# Reshaping a minibinder's interface with Mpet_1094

The target is the UPF0305 protein Mpet_1094 from Methanolacinia, or possibly one domain of it.

Target sequence: MKASELFEAIKDDLSTISEYISLMKCIHETNSKDSATQSSILVEYDYAAYREIMNEACPNPDIVIESDRVEEFREALNRYFDEYAPGETDLRCYVTNISLYLVFIAKKPLHPPGIDVPDLKVIKGEDGHYYCSRKGKIFDGEPTLCRYCVCRPI

Starting design: MKSERRKKLREKLKKLFEVTDEEMEEIEKRAKKAKKKGKGKEIKELIKKIYNIEELDDLPEDDLEFVLYVILFSILARFVKFVLKL

Computed backbone of the complex, before any changes:
Amino acid sequence: MKASELFEAIKDDLSTISEYISLMKCIHETNSKDSATQSSILVEYDYAAYREIMNEACPNPDIVIESDRVEEFREALNRYFDEYAPGETDLRCYVTNISLYLVFIAKKPLHPPGIDVPDLKVIKGEDGHYYCSRKGKIFDGEPTLCRYCVCRPI
Amino acid sequence: MKSERRKKLREKLKKLFEVTDEEMEEIEKRAKKAKKKGKGKEIKELIKKIYNIEELDDLPEDDLEFVLYVILFSILARFVKFVLKL
Repeated sequence: MKASELFEAIKDDLSTISEYISLMKCIHETNSKDSATQSSILVEYDYAAYREIMNEACPNPDIVIESDRVEEFREALNRYFDEYAPGETDLRCYVTNISLYLVFIAKKPLHPPGIDVPDLKVIKGEDGHYYCSRKGKIFDGEPTLCRYCVCRPI
Repeated sequence: MKSERRKKLREKLKKLFEVTDEEMEEIEKRAKKAKKKGKGKEIKELIKKIYNIEELDDLPEDDLEFVLYVILFSILARFVKFVLKL
């Protein structure tokens, strides 16, 4: 499929959860200038991606994306949400579509560069590539989508 | 908030959003600070539509805005837990 086709599908899906988006906007507006916590960085990264999807043109719209790899990724996310957040339909739609955009279209990390918590550190190297401490590791008992992420191992 | 109704709702929210007592204490602290910003009405309608928490209609106005921010920050905490483990 073309990147433009996936981008329009992402935009269409996000348009079905406008009330949840308004809630995320409220959270964004409630965060103070001083909420530079690692938790705030996570929320702000996804909300910034949402705004890119809705307000900017598709980057590299004619690039071909492998449809079976997109469906593998959707299935992995569905299994994660079925286990840890069953019934969170709006959360699933929001996170799934932002993750599809980051991985296949924007070519950006699934987690924000600059995050630094005990099991997750993401940096942008001087070579322009992204690096993640979690990449290539197996996290026992927890789903991980690192195999799809643009990040390289640290 | 010390009412029996407020205590029952607090326990419902902990279960619904899967937050610990320690997390709820921090959420309540943040909610007290945010309550003074006066955005509760907008938040109420969104939460009712998304999470169907009927108890919001029965709260005294003094408690409502505080509880709405507790819910908002509980939603944030749940979001962070899921996204961090992706």

The binder has 86 residues and makes most of its contacts through its fourth helix. Along that helix, L72 meets target I27, F79 lies among target V43, D46, L91 and Y94, and F82 sits against target Y80, Y84, A85 and L91. The third helix covers the target's surface around E19 and L23.

All structures and outcomes here come from computational prediction and assessment of the interface, not from experiment. Each candidate adds binder substitutions to the working design, the best so far, and is compared with it.

## 1. L72->V/V80->L

Binder L72 rests on target I27, and V80 on target S39 and L42. Replacing them brings a predicted loss. L80 keeps the same partners, but V72 hardly reaches I27, so the shorter side chain may be responsible.

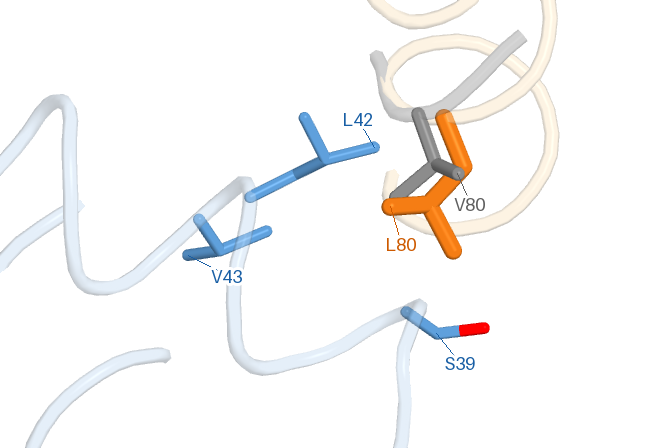
V80->L beside target S39, L42 and V43, with the old side chain gray, the new one orange and target residues blue. Here and below, any dashes link polar atoms that lie close in one sampled model; a bond that most other predictions lack is treated as absent in the text.

## 2. L72->M/V83->P

L72 contacts target I27, while the backbone of V83 hydrogen-bonds to target H111. This candidate is computed to be strongly unfavorable. M72 still meets I27, but the bond to H111 disappears and the binder shifts. Proline lacks an amide hydrogen and distorts helices, making it the likelier cause.

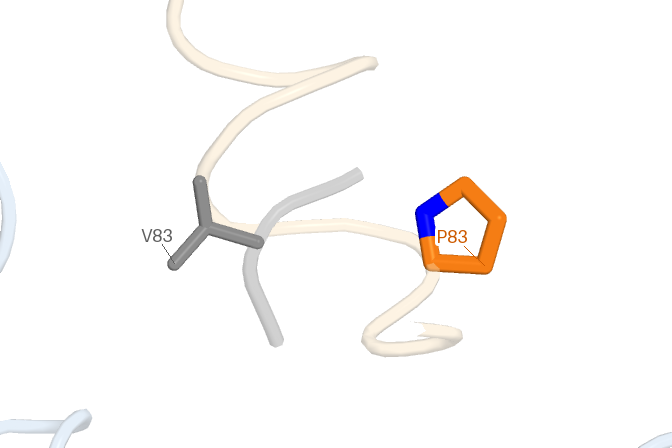
V83->P, with the old binder overlaid on the new pose and no target residue near enough to draw.

## 3. K49->V/L76->I

K49 forms a salt bridge with target E19, and L76 touches target I27 and V43. The prediction is essentially unchanged. V49 stays against E19 without the bridge, and I76 retains only I27. Neither missing contact seems essential, though new ones elsewhere may compensate.

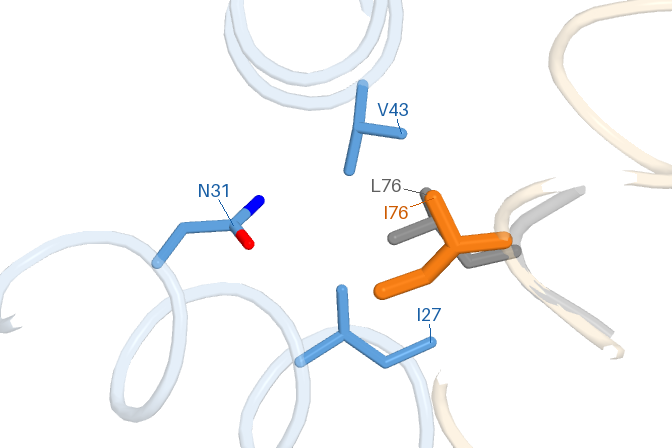
L76->I near target I27, N31 and V43.

## 4. L76->A/R78->H

L76 spans target I27 and V43, and R78 makes a salt bridge with target E88. The result is a predicted gain, and this becomes the working design. A76 still touches I27, H78 hydrogen-bonds to E88, and binder F82 now reaches target F81. Smaller side chains may let the helix settle better, though neither substitution can be credited alone.

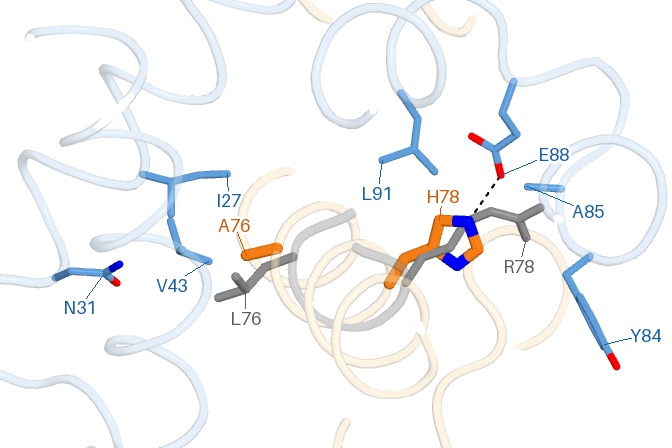
L76->A/R78->H among target I27, N31, V43 and E88.

## 5. A34->I/K85->R

A34, in a loop, has no lasting target contact, and K85 only grazes target Y80, Y84 and R134. The pair is computed to be favorable and is carried forward. I34 brushes target T30 and D34, while R85 lies against both tyrosines and forms a salt bridge with target E142. Arginine's flat, charged tip suits aromatic and acidic neighbors, which plausibly contributes.

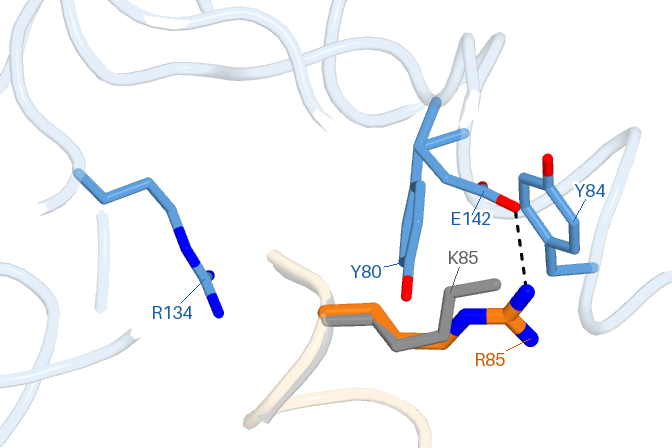
K85->R with target Y80, Y84, R134 and E142.

## 6. L46->M/I75->E

L46 covers target E19, S22 and L23, and I75 lightly touches target L23, M24 and I27. A large predicted loss follows. M46 trades E19 for target C26, and E75 hydrogen-bonds to target Y20 while pressing against L23. That bond probably cannot repay the cost of stripping water from a carboxylate in a nonpolar patch.

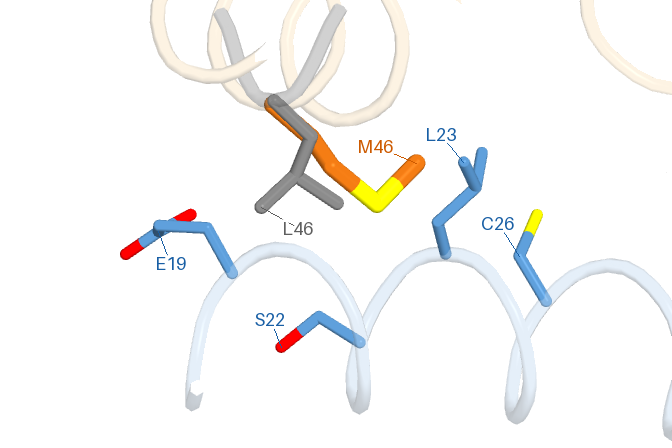
L46->M beside target E19, S22, L23 and C26.

## 7. K49->R/F73->E

In the working design, K49 leans on target E19 and F73 on target T30. The computed effect is neutral. R49 makes a salt bridge with E19, while E73 only skims target T30 and N31. These changes may cancel, or both positions may simply be tolerant.

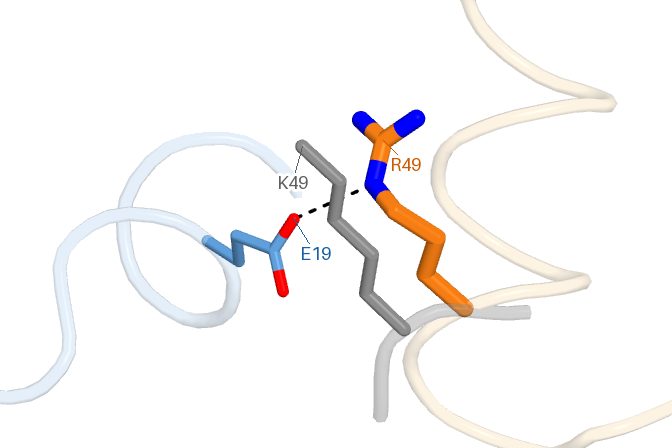
K49->R beside target E19.

## 8. I50->V/L68->V

I50 sits against target E19, Y20 and L23, whereas L68 has no consistent target contact. These substitutions yield a predicted gain and join the working design. V50 keeps the same partners, and V68 remains out of contact. Elsewhere, binder R30 and I34 engage target T30, and binder I43 meets target C26, suggesting an indirect improvement in fit.

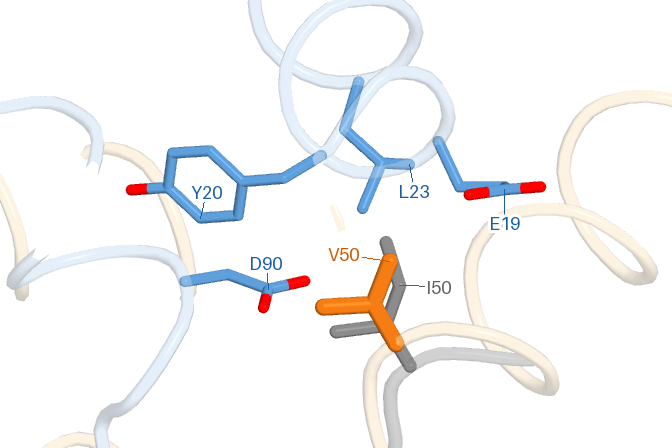
I50->V with target E19, Y20, L23 and D90.

## 9. L84->K/L86->D

L84 contacts target L42 and makes a backbone hydrogen bond to target R134. L86 rests on target Y80 and L145, with a backbone bond to Y80. The candidate is computed to be very unfavorable, and the pose moves. K84 finds target Q38 and a salt bridge with target D119, but D86 merely grazes R134. The charges probably cannot replace the lost nonpolar contacts and backbone bonds.

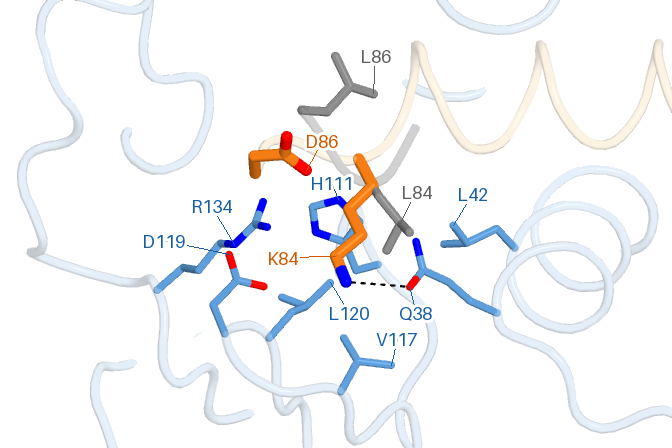
L84->K/L86->D near target Q38, L42, D119 and R134.

## 10. I75->L/F82->Y

I75 is in light contact with target L23, M24 and I27. F82 nestles among target Y80, F81, Y84, A85, L91 and V95. Neither gain nor loss is predicted. L75 meets its neighbors more fully, while Y82 hydrogen-bonds to the backbone of Y84 but gives up packing with Y80, F81 and V95. The exchange appears roughly even.

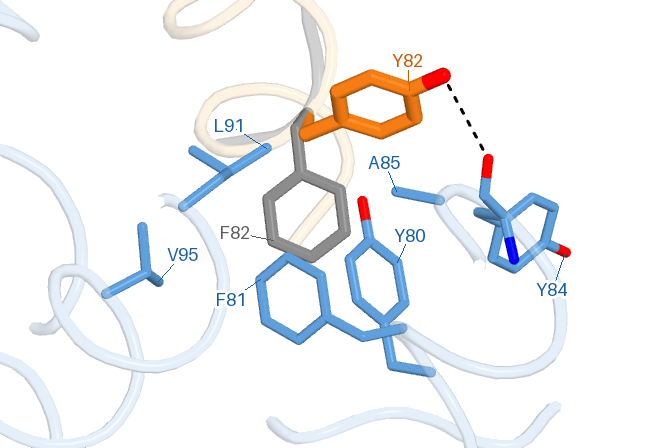
F82->Y among target Y80, F81, Y84, A85, L91 and V95.

## 11. L84->F/L86->F

L84 lies against target L42, and L86 against target Y80 and L145. The computed outcome hardly moves. F84 additionally reaches target V117 and L120, F86 adds target L77 and V95, and both backbone bonds survive. There seems to be room for rings here, but no clear reward.

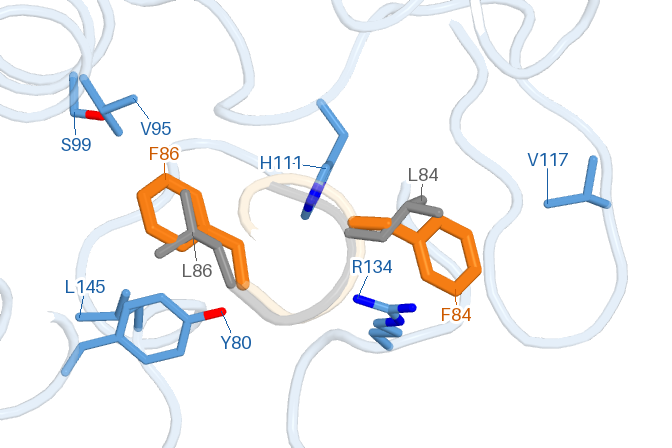
L84->F/L86->F with target Y80, V95, V117, R134 and L145.

## 12. R30->K/K49->N

Binder R30 hydrogen-bonds to target T30 and N31, and K49 touches target E19. This pair is predicted to make little difference. K30 only brushes N31, and N49 remains against E19. The arginine's bonds may be worth little because water can readily replace them.

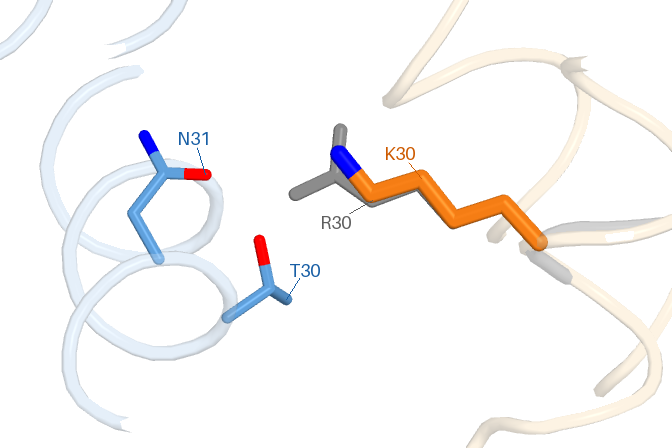
R30->K near target T30 and N31.

## 13. E18->S/L84->H

Binder E18 just reaches target E88, or its neighborhood, no more than any distant loop residue: its only contact is a faint one with target Y84. L84 rests on target L42. The prediction stays level. S18 has no lasting contact, while H84 hydrogen-bonds to target Q38, D119, H111 and R134 and touches target L120. Position 84 apparently accepts a polar side chain when the backbone bond to R134 holds.

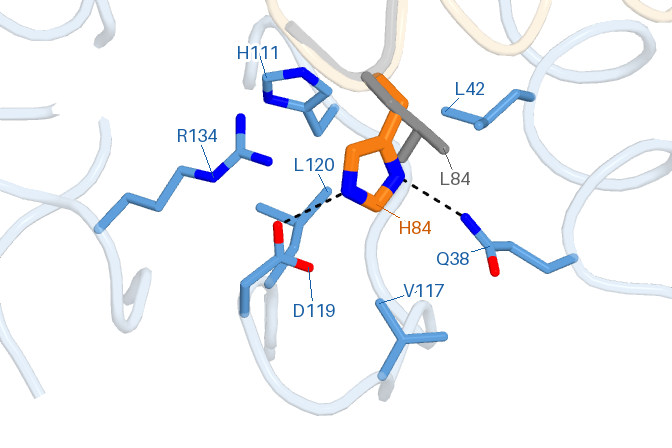
L84->H with target Q38, H111, D119, L120 and R134.

## 14. V50->W/I75->F

V50 meets target E19, Y20 and L23, and I75 skims target L23, M24 and I27. The substitutions are computed to be unfavorable. W50 extends to target D90 and F75 to Y20, but binder R30 and I34 lose their hold on target T30. Bulky rings sharing Y20 and L23 may crowd the interface.

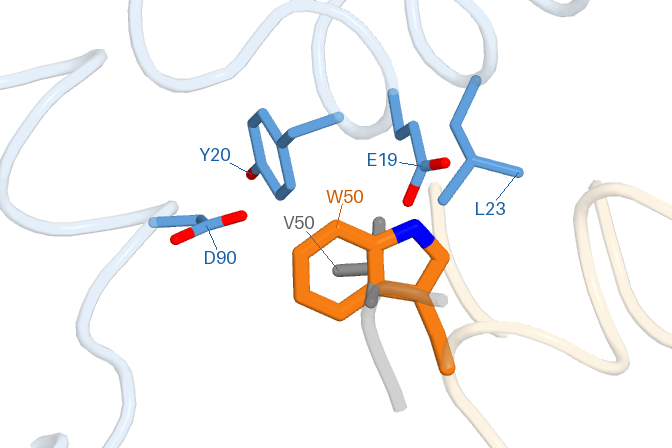
V50->W beside target E19, Y20, L23 and D90.

## 15. L72->A/F73->I

L72 now lies across target L23, C26 and I27, with F73 against target T30. The predicted loss is large. A72 scarcely touches I27, and I73 has no stable contact. Since candidate 7 tolerated weakening the contact at 73, uncovering the nonpolar patch beneath L72 is the likelier cause.

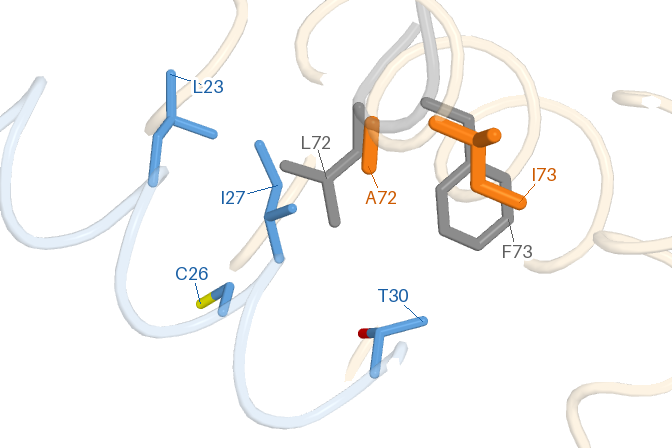
L72->A/F73->I near target L23, C26, I27 and T30.

## 16. F79->L/L84->I

F79 contacts target V43, D46, L91, Y94 and V95, while L84 contacts target L42 and R134. No appreciable change is predicted. I84 preserves its interactions, but L79 keeps only Y94. The contacts do not explain why this costs so little.

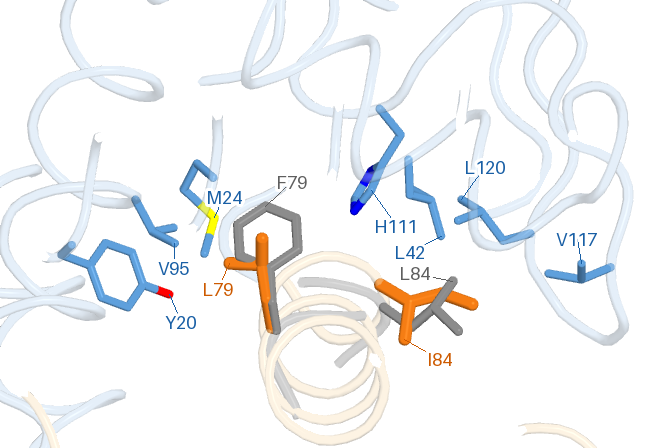
F79->L/L84->I near target Y20, M24, L42 and V95.

## 17. F17->L/L72->K

F17, in the first helix, grazes target E88, and L72 covers target L23, C26 and I27. This combination is computed to be highly unfavorable. L17 makes no steady contact, while K72 hydrogen-bonds to target T30 and keeps C26 and I27 but leaves L23. A charge probably fits this nonpolar surface poorly.

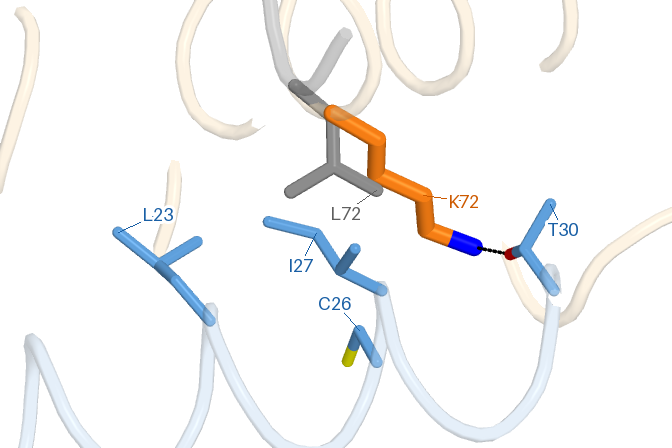
L72->K with target L23, C26, I27 and T30.

## 18. V50->A/F79->R

V50 rests on target E19, Y20 and L23, and F79 sits in the largely nonpolar site beside target D46. Together the substitutions produce a large predicted loss. A50 retains only faint contacts. R79 forms a salt bridge with D46 but loses target V43 and V95. Both a gap at 50 and a partly buried charge at 79 could contribute.

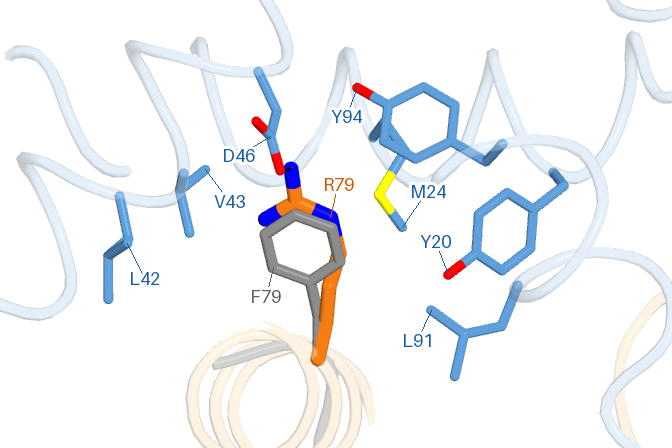
F79->R among target V43, D46, L91 and Y94.

## 19. R30->E/F82->R

R30 bonds to target T30 and N31, and F82 occupies the site lined by target Y80, Y84 and L91. The computed result is about even. Binder E30 has no lasting contact. R82 keeps the backbone bond to Y80, lies along target Y84, A85 and L91, and hydrogen-bonds to Y84's backbone. Its long side chain seems to stand in for the ring, much as tyrosine did.

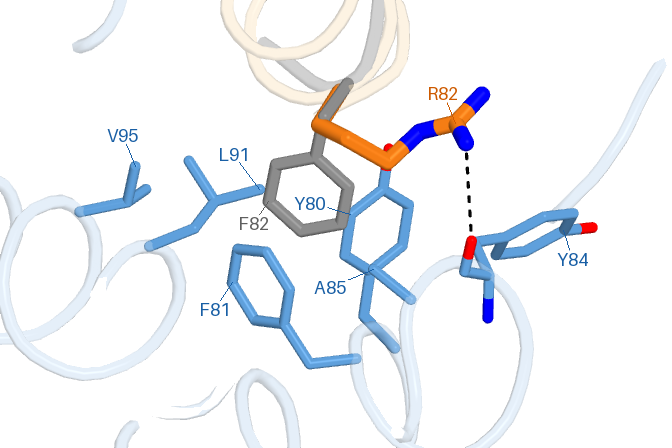
F82->R among target Y80, Y84, A85 and L91.

## What the predictions favor

The best design is candidate 8, which carries A34->I/I50->V/L68->V/L76->A/R78->H/K85->R. It shows a large predicted gain over the start and has a confidently modelled interface.

Final design: MKSERRKKLREKLKKLFEVTDEEMEEIEKRAKKIKKKGKGKEIKELIKKVYNIEELDDLPEDDLEFVVYVILFSIAAHFVKFVLRL

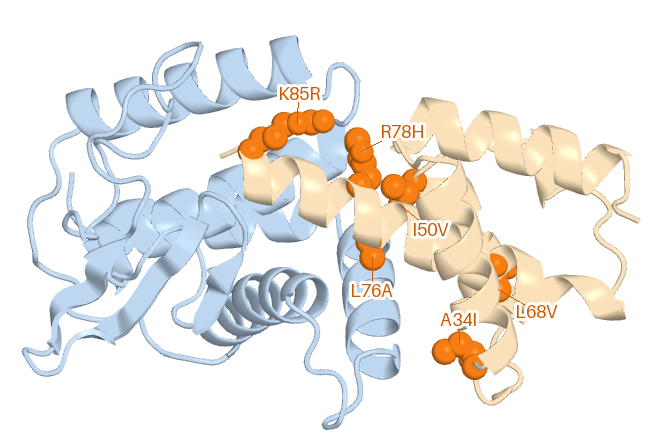
The final complex, with the target pale blue, the binder pale orange and side chains that differ from the start as orange spheres.

Because substitutions came in pairs, the preferences of single positions are inferences. The predictions favor medium-sized nonpolar side chains over target L23, C26 and I27: leucine at binder positions 46 and 72, valine at 50, and isoleucine or leucine at 75. They also favor alanine at 76 paired with histidine at 78, facing target E88, and arginine at 85 against target Y80 and Y84.

Further along the fourth helix, the target appears to want phenylalanine or leucine at 79, a large side chain at 82 and a nonpolar one at 86, with backbone bonds to target Y80, H111 and R134 intact. Binder positions 30, 49 and 73 look tolerant, and 84 accepts varied uncharged residues.

The predictions argue against shortening L72, proline at 83, alanine at 50, and bulky rings at 50 and 75 together. They also disfavor charges at 72, 75 and 79, or at 84 and 86 together, even when those charges find a new hydrogen bond or salt bridge.